# Substitutions in a minibinder directed at a Natronobacterium lipoprotein

The surface covered by the binder centred on a β-strand near the C-terminus of the target, a lipoprotein from Natronobacterium. Neighbouring strands, loops and part of a helix surrounded it with a mixture of charged and nonpolar side chains. All structures and binding outcomes described here were predicted by computer, and none was measured.

Target sequence, possibly one domain of the protein: MSPSTRRTVLVSCATGSLVTGGCMASRSERQDTITLCDVSVHNRQEEPIEAEIRVLEGETIVAETAGEIEPATEDVVDGTETAVFDGLTVPDEDVPSEPGAYHVQMRIAGKEWRELRARDIAPKTEADHVTIDGKIERQQREETKRERRLTLGTVLHSDGCQSV

Starting binder, 80 residues: PPEFESDEDAIRFIEEALDDEDSRWGIYDFLIPLLKSGRFYISEDMTDEEYEEYRQLHEKIKKNPELKKEIKEILKKYFR

Predicted complex (target, then binder):
Amino acid sequence: MSPSTRRTVLVSCATGSLVTGGCMASRSERQDTITLCDVSVHNRQEEPIEAEIRVLEGETIVAETAGEIEPATEDVVDGTETAVFDGLTVPDEDVPSEPGAYHVQMRIAGKEWRELRARDIAPKTEADHVTIDGKIERQQREETKRERRLTLGTVLHSDGCQSV
Amino acid sequence: PPEFESDEDAIRFIEEALDDEDSRWGIYDFLIPLLKSGRFYISEDMTDEEYEEYRQLHEKIKKNPELKKEIKEILKKYFR
């Protein structure tokens, strides 16, 4: 039987009193707030699709929008085909401007909500300004083309929400 | 040691991703915010290994104006 010990390493701060890094490491998970620069979802597949977006603070919806997003199209410039993606965007005036413990929900109409919380983003960085962008695509490994997938992503801003 | 020791390694990685139908849009989503404003893109689908790989590539490109210029030209061949 391991000697039950769970010997919490006594040492963290006690021996860490010589090494401040140890105590600081234990405080690395502090900030749960972000500033939202933009919240949108884009349609990368060939059929029109209805999507919904919610921005929540706690259990309160502080912004939401829903609508049909046109299919991806091809635009020909100089003989080259280029994809053009349409999107659904939470209006700028509806996006909270203050830092907050936001989380963003998006879905394809009729499907389950996908969610991304501020704290799910921040563990890997101290960026506090973010854009949340959803992408609707066909399943890459599916031949049926009936399955669509919504994937949430985050753009980390290093200098505020300065324009595009 | 970093994955992208030379500019050529970075370019090869990007071109291989652009040539693969399954990874083309993923590399695009990473490159556009980086080239426009130095911003880093994270997808919820990234594995820890992919995240670290893209972090290293991001830092290499961000610090290297000539490499940025070459990558912009490559993107013009694949997109507008």

The binder's first strand paired with the target's strand, with binder Phe40, Ile42 and the following loop residue Glu44 making backbone hydrogen bonds to target Leu156, Thr154 and Leu152, respectively. Binder helices 2 and 3 lay against the surrounding surface. Each trial was built on, and compared with, the current lead, the best design up to that point.

## Helix 2

In trial 1, the predicted binding call for Asp29Ser was a loss. Binder Asp29 had formed a salt bridge with target Arg44 and rested against target Lys135. Serine kept only a hydrogen bond to Arg44, which suggested that a neutral hydroxyl was a poor replacement for a carboxylate between these basic residues.

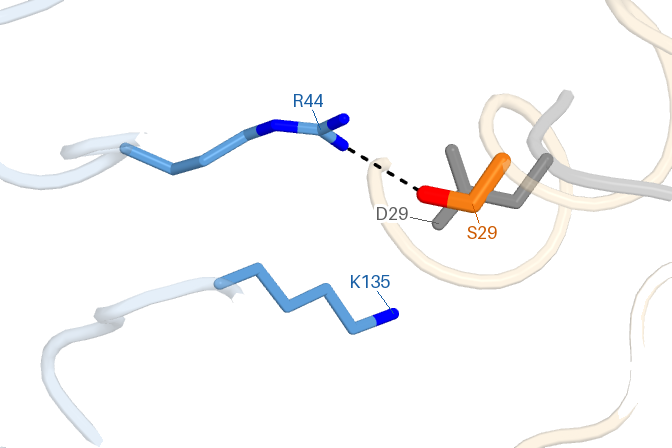
Asp29Ser near target Arg44 and Lys135, with the old side chain in gray, the new one in orange and target residues in blue. These views use one predicted model apiece and draw its polar contacts as dashes; a bond that most other predictions lack is treated as absent in the text.

With Asp29Glu, in trial 2, the computed affinity fell sharply. The longer side chain still touched target Lys135, but it lost the Arg44 salt bridge and brought its negative charge close to target Glu137. The binder shifted, and binder Trp25 and Arg39 lost contacts too. Reach evidently mattered along with charge, and Asp29 was retained.

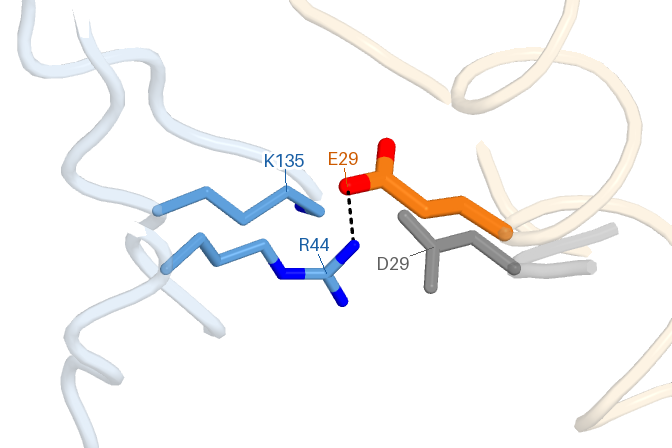
Asp29Glu with target Arg44 and Lys135.

With Tyr28Ile in place, the trial 3 binder was predicted to roughly match the current lead. The tyrosine had only grazed target Arg44, and isoleucine made no lasting contact. Although the pose moved, the ring appeared to have contributed little. The substitution was not kept.

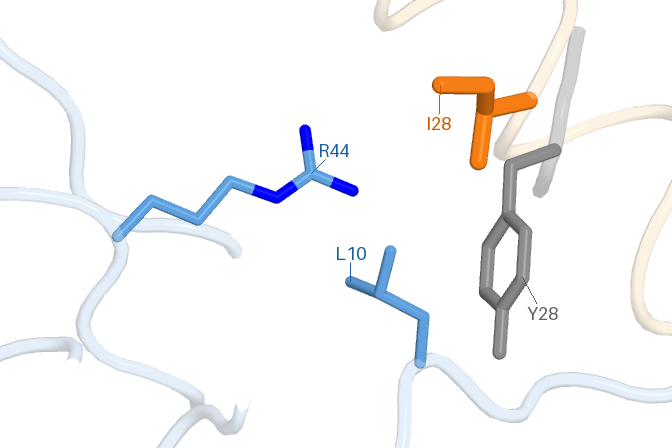
Tyr28Ile with target Leu10 and Arg44.

## The paired strand and its surroundings

In trial 4, the Ser37Thr + Phe40Gly variant was impaired in modelled binding. In helix 2, Thr37 gained contacts with target Leu156, His157 and Ser158, where serine had made no stable ones. Gly40 preserved the backbone pairing with Leu156 but had no ring to pack against it, and binder Tyr51 lost hold of target Lys124. The lost packing may have outweighed the new contacts, though this trial could not separate the substitutions.

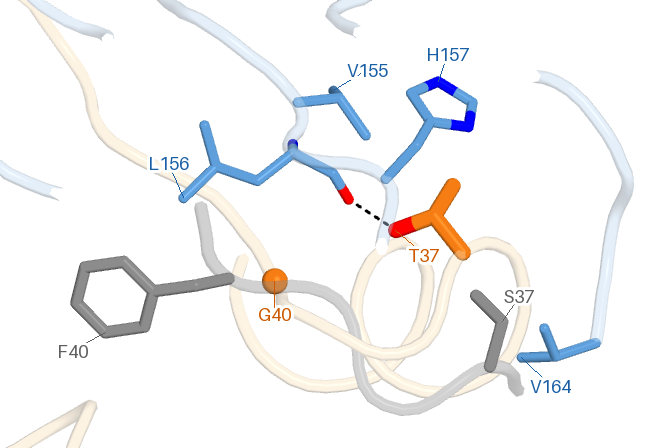
Ser37Thr + Phe40Gly with target Val155, Leu156, His157 and Val164.

If Tyr41His + Arg80Ala were made, trial 5 predicted, binding would be severely compromised. Binder Tyr41 had lain over target Gly153, whose lack of a side chain leaves room for a ring, while the terminal Arg80 had brushed target Val77 and Thr82. The variant could not be placed reliably on the target, and neither substitution could be singled out.

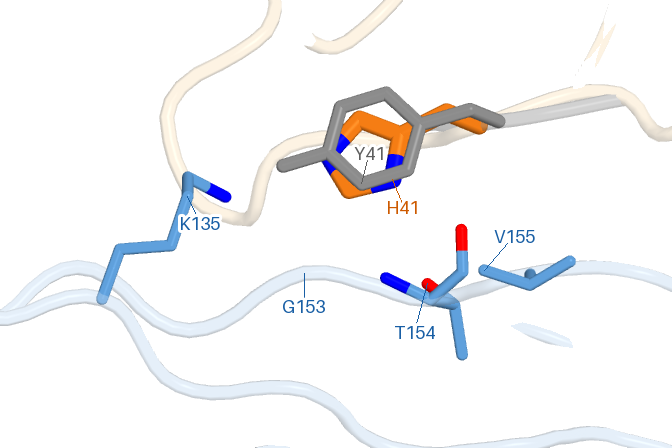
Tyr41His with target Lys135, Gly153, Thr154 and Val155.

## Helix 3 and the loops

For Asp48Tyr, in trial 6, the computed call was a loss of binding. Asp48, in binder helix 3, had been only marginally in contact with target Lys124, and tyrosine found no stable partner. A distant salt bridge between binder Arg39 and target Asp159 also disappeared. Removing an acid near a lysine may have cost some attraction, but the local contacts explained little.

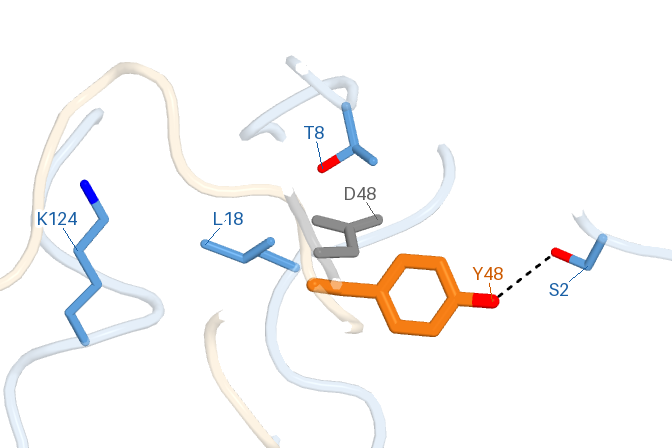
Asp48Tyr with target Ser2, Thr8, Leu18 and Lys124.

With Asp22Asn, in trial 7, predicted affinity dropped steeply, and no dependable pose emerged. The substitution removed a charge from a binder loop with little change in shape. Asp22 had scarcely reached target Gln140, so its contacts did not account for an effect of this size.

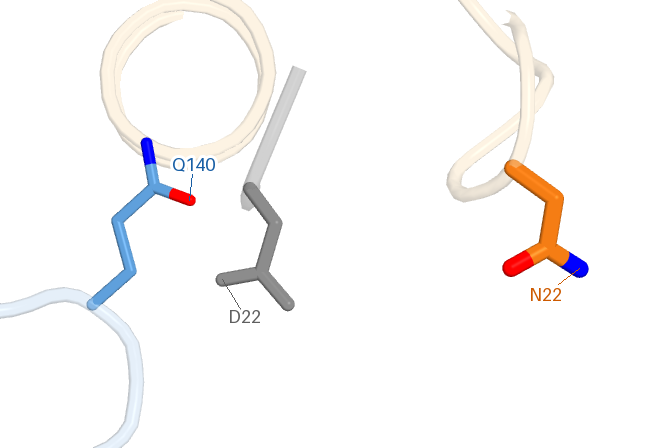
Asp22Asn with target Gln140, the variant superimposed on the earlier design's pose.

Carrying Tyr51Glu + Arg80Gln, the trial 8 binder was predicted to underperform the current lead by a wide margin. Tyr51, in helix 3, had packed against target Lys124 and hydrogen-bonded to its backbone, whereas Arg80 had been peripheral. Glutamate could in principle pair with that lysine, but the complex was too uncertain to show new contacts or to apportion the loss.

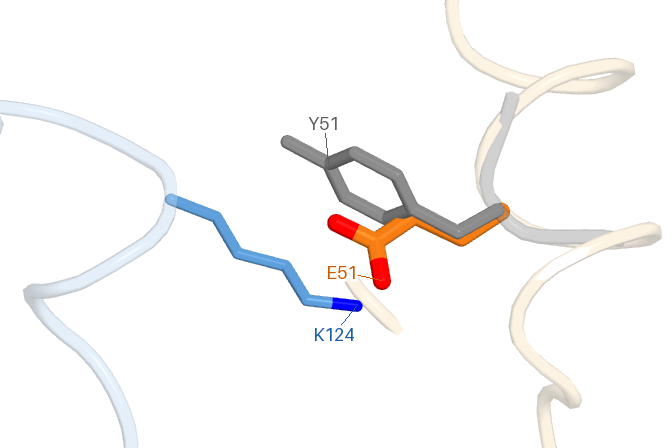
Tyr51Glu with target Lys124, the variant superimposed on the earlier design's pose.

## The paired strand and its flanking loops

In trial 9, the modelled binding of the Glu44Tyr variant was heavily impaired. Binder Glu44 had formed a salt bridge with target Arg114, packed against Thr151 and Leu152, and hydrogen-bonded to the Leu152 backbone. No credible pose was obtained with tyrosine. A bulky neutral ring could not supply the charge pairing, which probably helped secure this end of the strand.

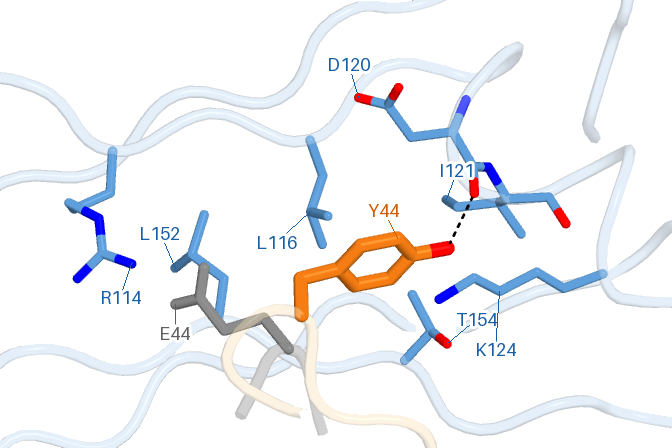
Glu44Tyr with target Arg114, Leu152, Thr154 and neighbouring residues.

If Arg39Asn + Leu67Phe were made, trial 10 predicted, binding would be improved. Arg39, in the loop before the binder's strand, had reached out to target Asp159 and the Gln162 backbone. Asparagine gave up these contacts but kept the packing on target Val155, Leu156 and His157 and the hydrogen bond to His157. It added hydrogen bonds to target Ser158, including its backbone, and in the shifted pose binder Ser37 also bonded to Ser158.

A short amide seemed well suited to this nearby polar segment. Position 67, in helix 4, had no persistent target contact with either side chain, but an indirect contribution could not be excluded. Both substitutions entered the current lead.

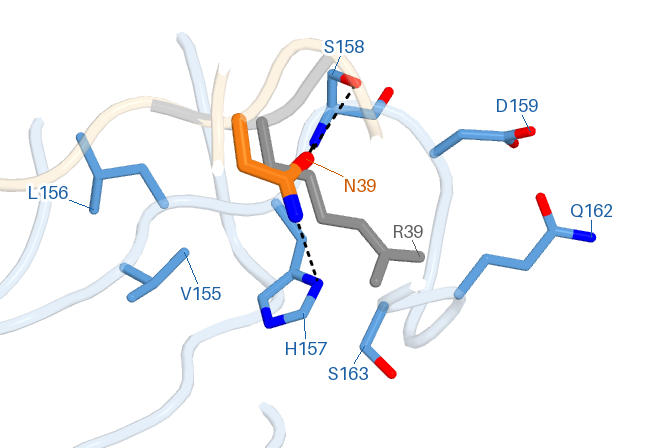
Arg39Asn with target Val155, Leu156, His157, Ser158, Asp159 and Gln162.

For Tyr41Lys + Asp48Lys, in trial 11, the predicted call was a large loss. In the current lead, binder Tyr41 had packed against target Lys135 and Gly153. Lys41 instead formed a salt bridge with target Asp133 and touched Val155, while Lys48, like the aspartate before it, held no stable contact. The pose moved, and binder Asp29 parted from Lys135. The missing ring and the added positive charge near a basic surface were both plausible causes.

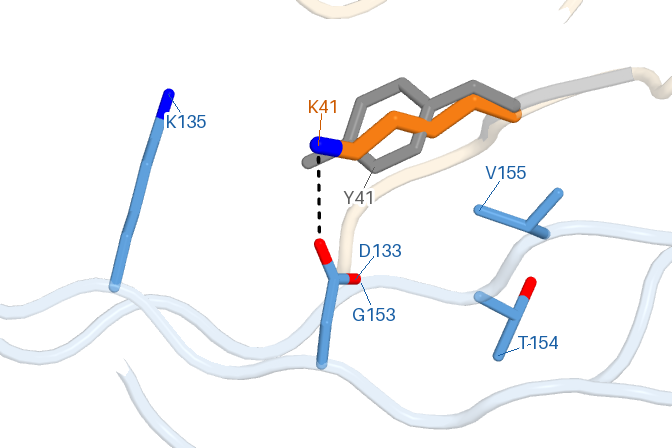
Tyr41Lys with target Asp133, Lys135, Gly153, Thr154 and Val155.

With Glu44Ile + Arg80Pro, in trial 12, the computed affinity fell. Ile44 kept the backbone pairing and packing with target Leu152 but lost the Arg114 salt bridge, the Thr151 contact and the additional hydrogen bond to Leu152. Pro80 newly touched target Thr80. In the altered pose, binder Asp45 paired with Arg114 and binder Pro33 met Val155, which may have offered partial compensation. The result was consistent with a preference for glutamate at position 44, although the proline's share was unknown.

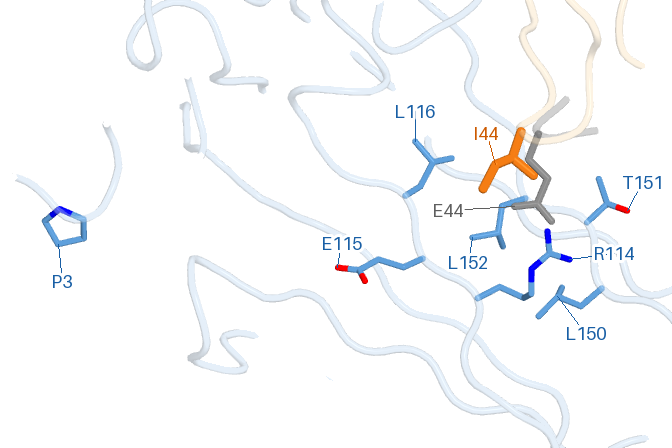
Glu44Ile with target Arg114, Thr151, Leu152 and neighbouring residues.

## The outer helices and the strand region

With Glu16Ala in place, the trial 13 binder was expected to bind about as well as the current lead. Neither side chain at this helix 1 position engaged the target, so there was presumably little to gain or lose. Glu16 was retained.

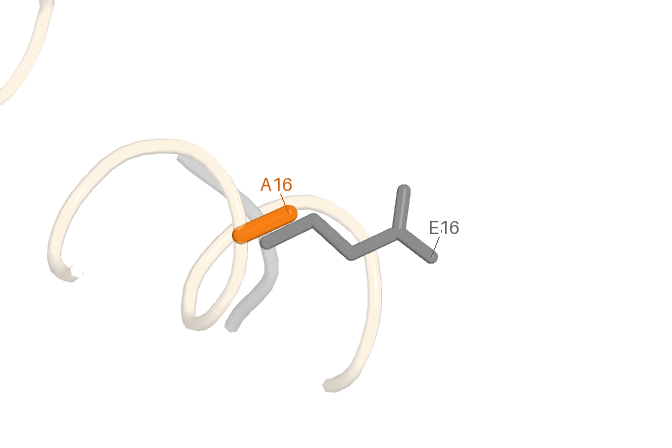
Glu16Ala, with no target residue close enough to be drawn.

In trial 14, the Asn39Lys + Glu44Ala variant was strongly impaired in predicted binding and had no trustworthy pose. The substitutions removed the amide that bonded to target His157 and Ser158 and the carboxylate that paired with target Arg114. Disturbing both ends of the binder's strand may have loosened the pairing, but the separate effects were not resolved.

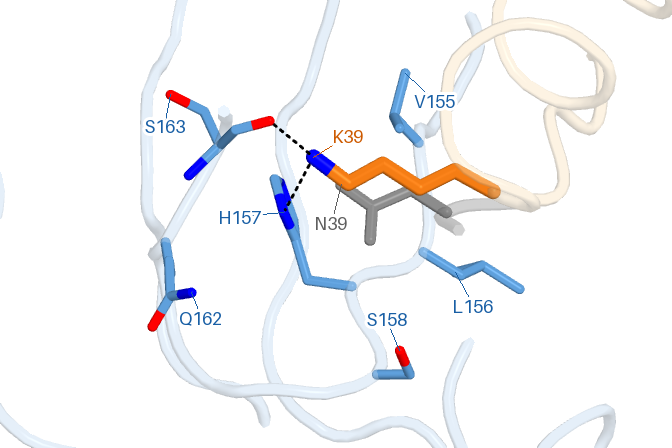
Asn39Lys with target Val155, Leu156, His157, Ser158, Gln162 and Ser163.

If Tyr51Glu were made alone, trial 15 predicted, binding would be improved. Binder Tyr51 no longer had a stable target contact in the current lead, and glutamate formed a salt bridge with target Lys124. Binder Ile42 also packed against that lysine, binder Arg55 bonded to its backbone, and binder Trp25 reached target Ala83, while binder Asn39 lost its packing on Leu156. The substitution was carried forward.

The same substitution had been part of the large predicted loss in trial 8. There it was accompanied by Arg80Gln and replaced a tyrosine that still engaged Lys124, and either difference could have explained the contrast.

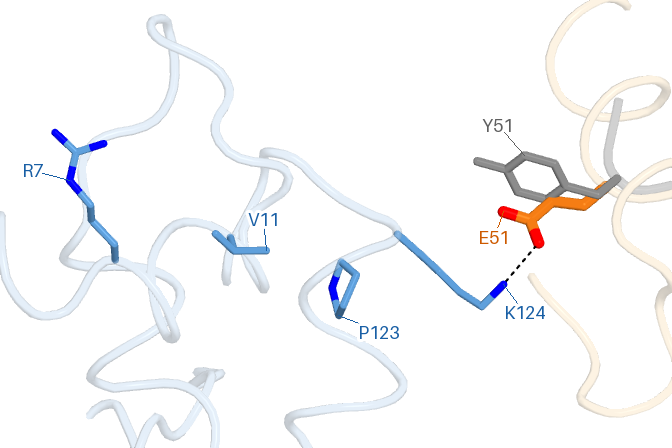
Tyr51Glu with target Arg7, Val11, Pro123 and Lys124.

For Phe40Gly alone, in trial 16, the computed call was a loss of binding. As in trial 4, the backbone pairing with target Leu156 survived but the side-chain packing did not. Binder Tyr41 and Ile42 gained packing along the target strand, while binder Ser37 and Arg55 lost their hydrogen bonds. Backbone pairing apparently needed the support of the phenyl ring, and glycine's flexibility may also have destabilised the strand.

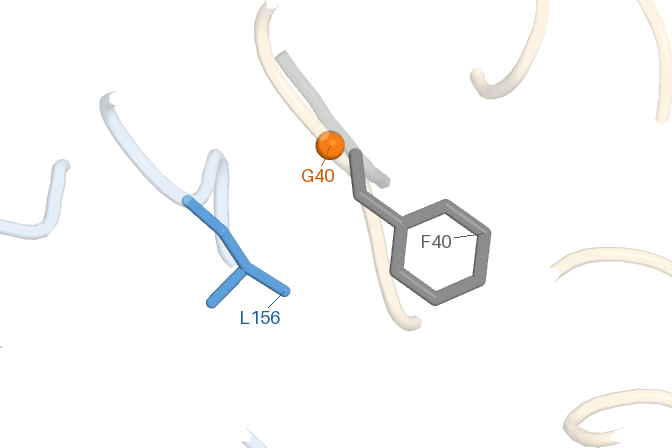
Phe40Gly with target Leu156.

With Phe79Ile, in trial 17, the predicted affinity stayed about where it was. Phe79, in binder helix 4, had only skimmed target Glu81 and Thr82, and isoleucine made no sustained contact. The hydrogen bond from binder Arg55 to target Lys124 was lost at no clear cost. The substitution was not adopted.

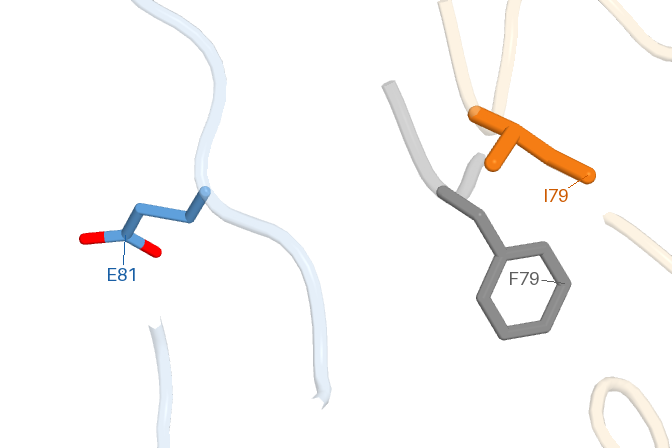
Phe79Ile with target Glu81.

## The interface as a whole

The best design was that of trial 15, which carried Arg39Asn + Tyr51Glu + Leu67Phe. It was predicted to bind far better than the starting design, and its interface was modelled with confidence.

Final binder: PPEFESDEDAIRFIEEALDDEDSRWGIYDFLIPLLKSGNFYISEDMTDEEEEEYRQLHEKIKKNPEFKKEIKEILKKYFR

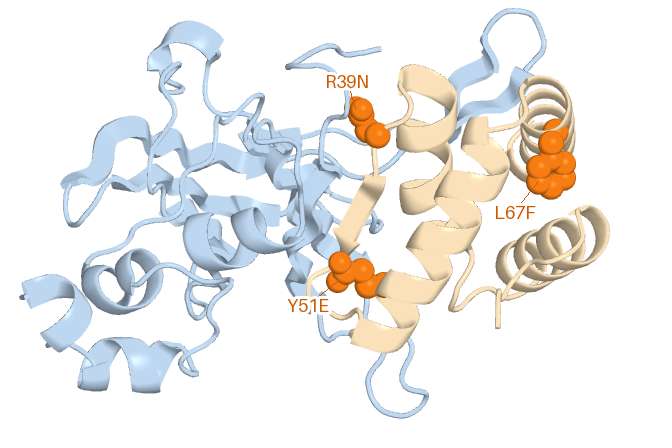
The final complex, with the target in pale blue, the binder in pale orange and side chains that differ from the start as orange spheres.

The predictions favored a binder strand paired with target Leu152, Thr154 and Leu156 and supported by large side chains: Phe40 and Ile42 against Leu156, and Tyr41 over Gly153, hydrogen-bonded to Lys135. They also favored acids facing the surrounding basic residues, with binder Asp29 at target Arg44, Glu44 at Arg114 and Glu51 at Lys124. The short amide of binder Asn39 suited target His157 and Ser158, although it was introduced only together with Phe67. Binder Trp25, on target Ala83 and Phe85, and binder Asp45, paired with target Arg149, also contributed contacts but were never varied.

The predictions disfavored lengthening or neutralising Asp29 and reducing Phe40 to glycine. Every variant that replaced Glu44, Tyr41, Asp48 or Arg80 also fared worse, though mostly with a second substitution present, and Asp22 was sensitive despite its slight contact. The substitutions tried at binder positions 16, 28 and 79 made little predicted difference.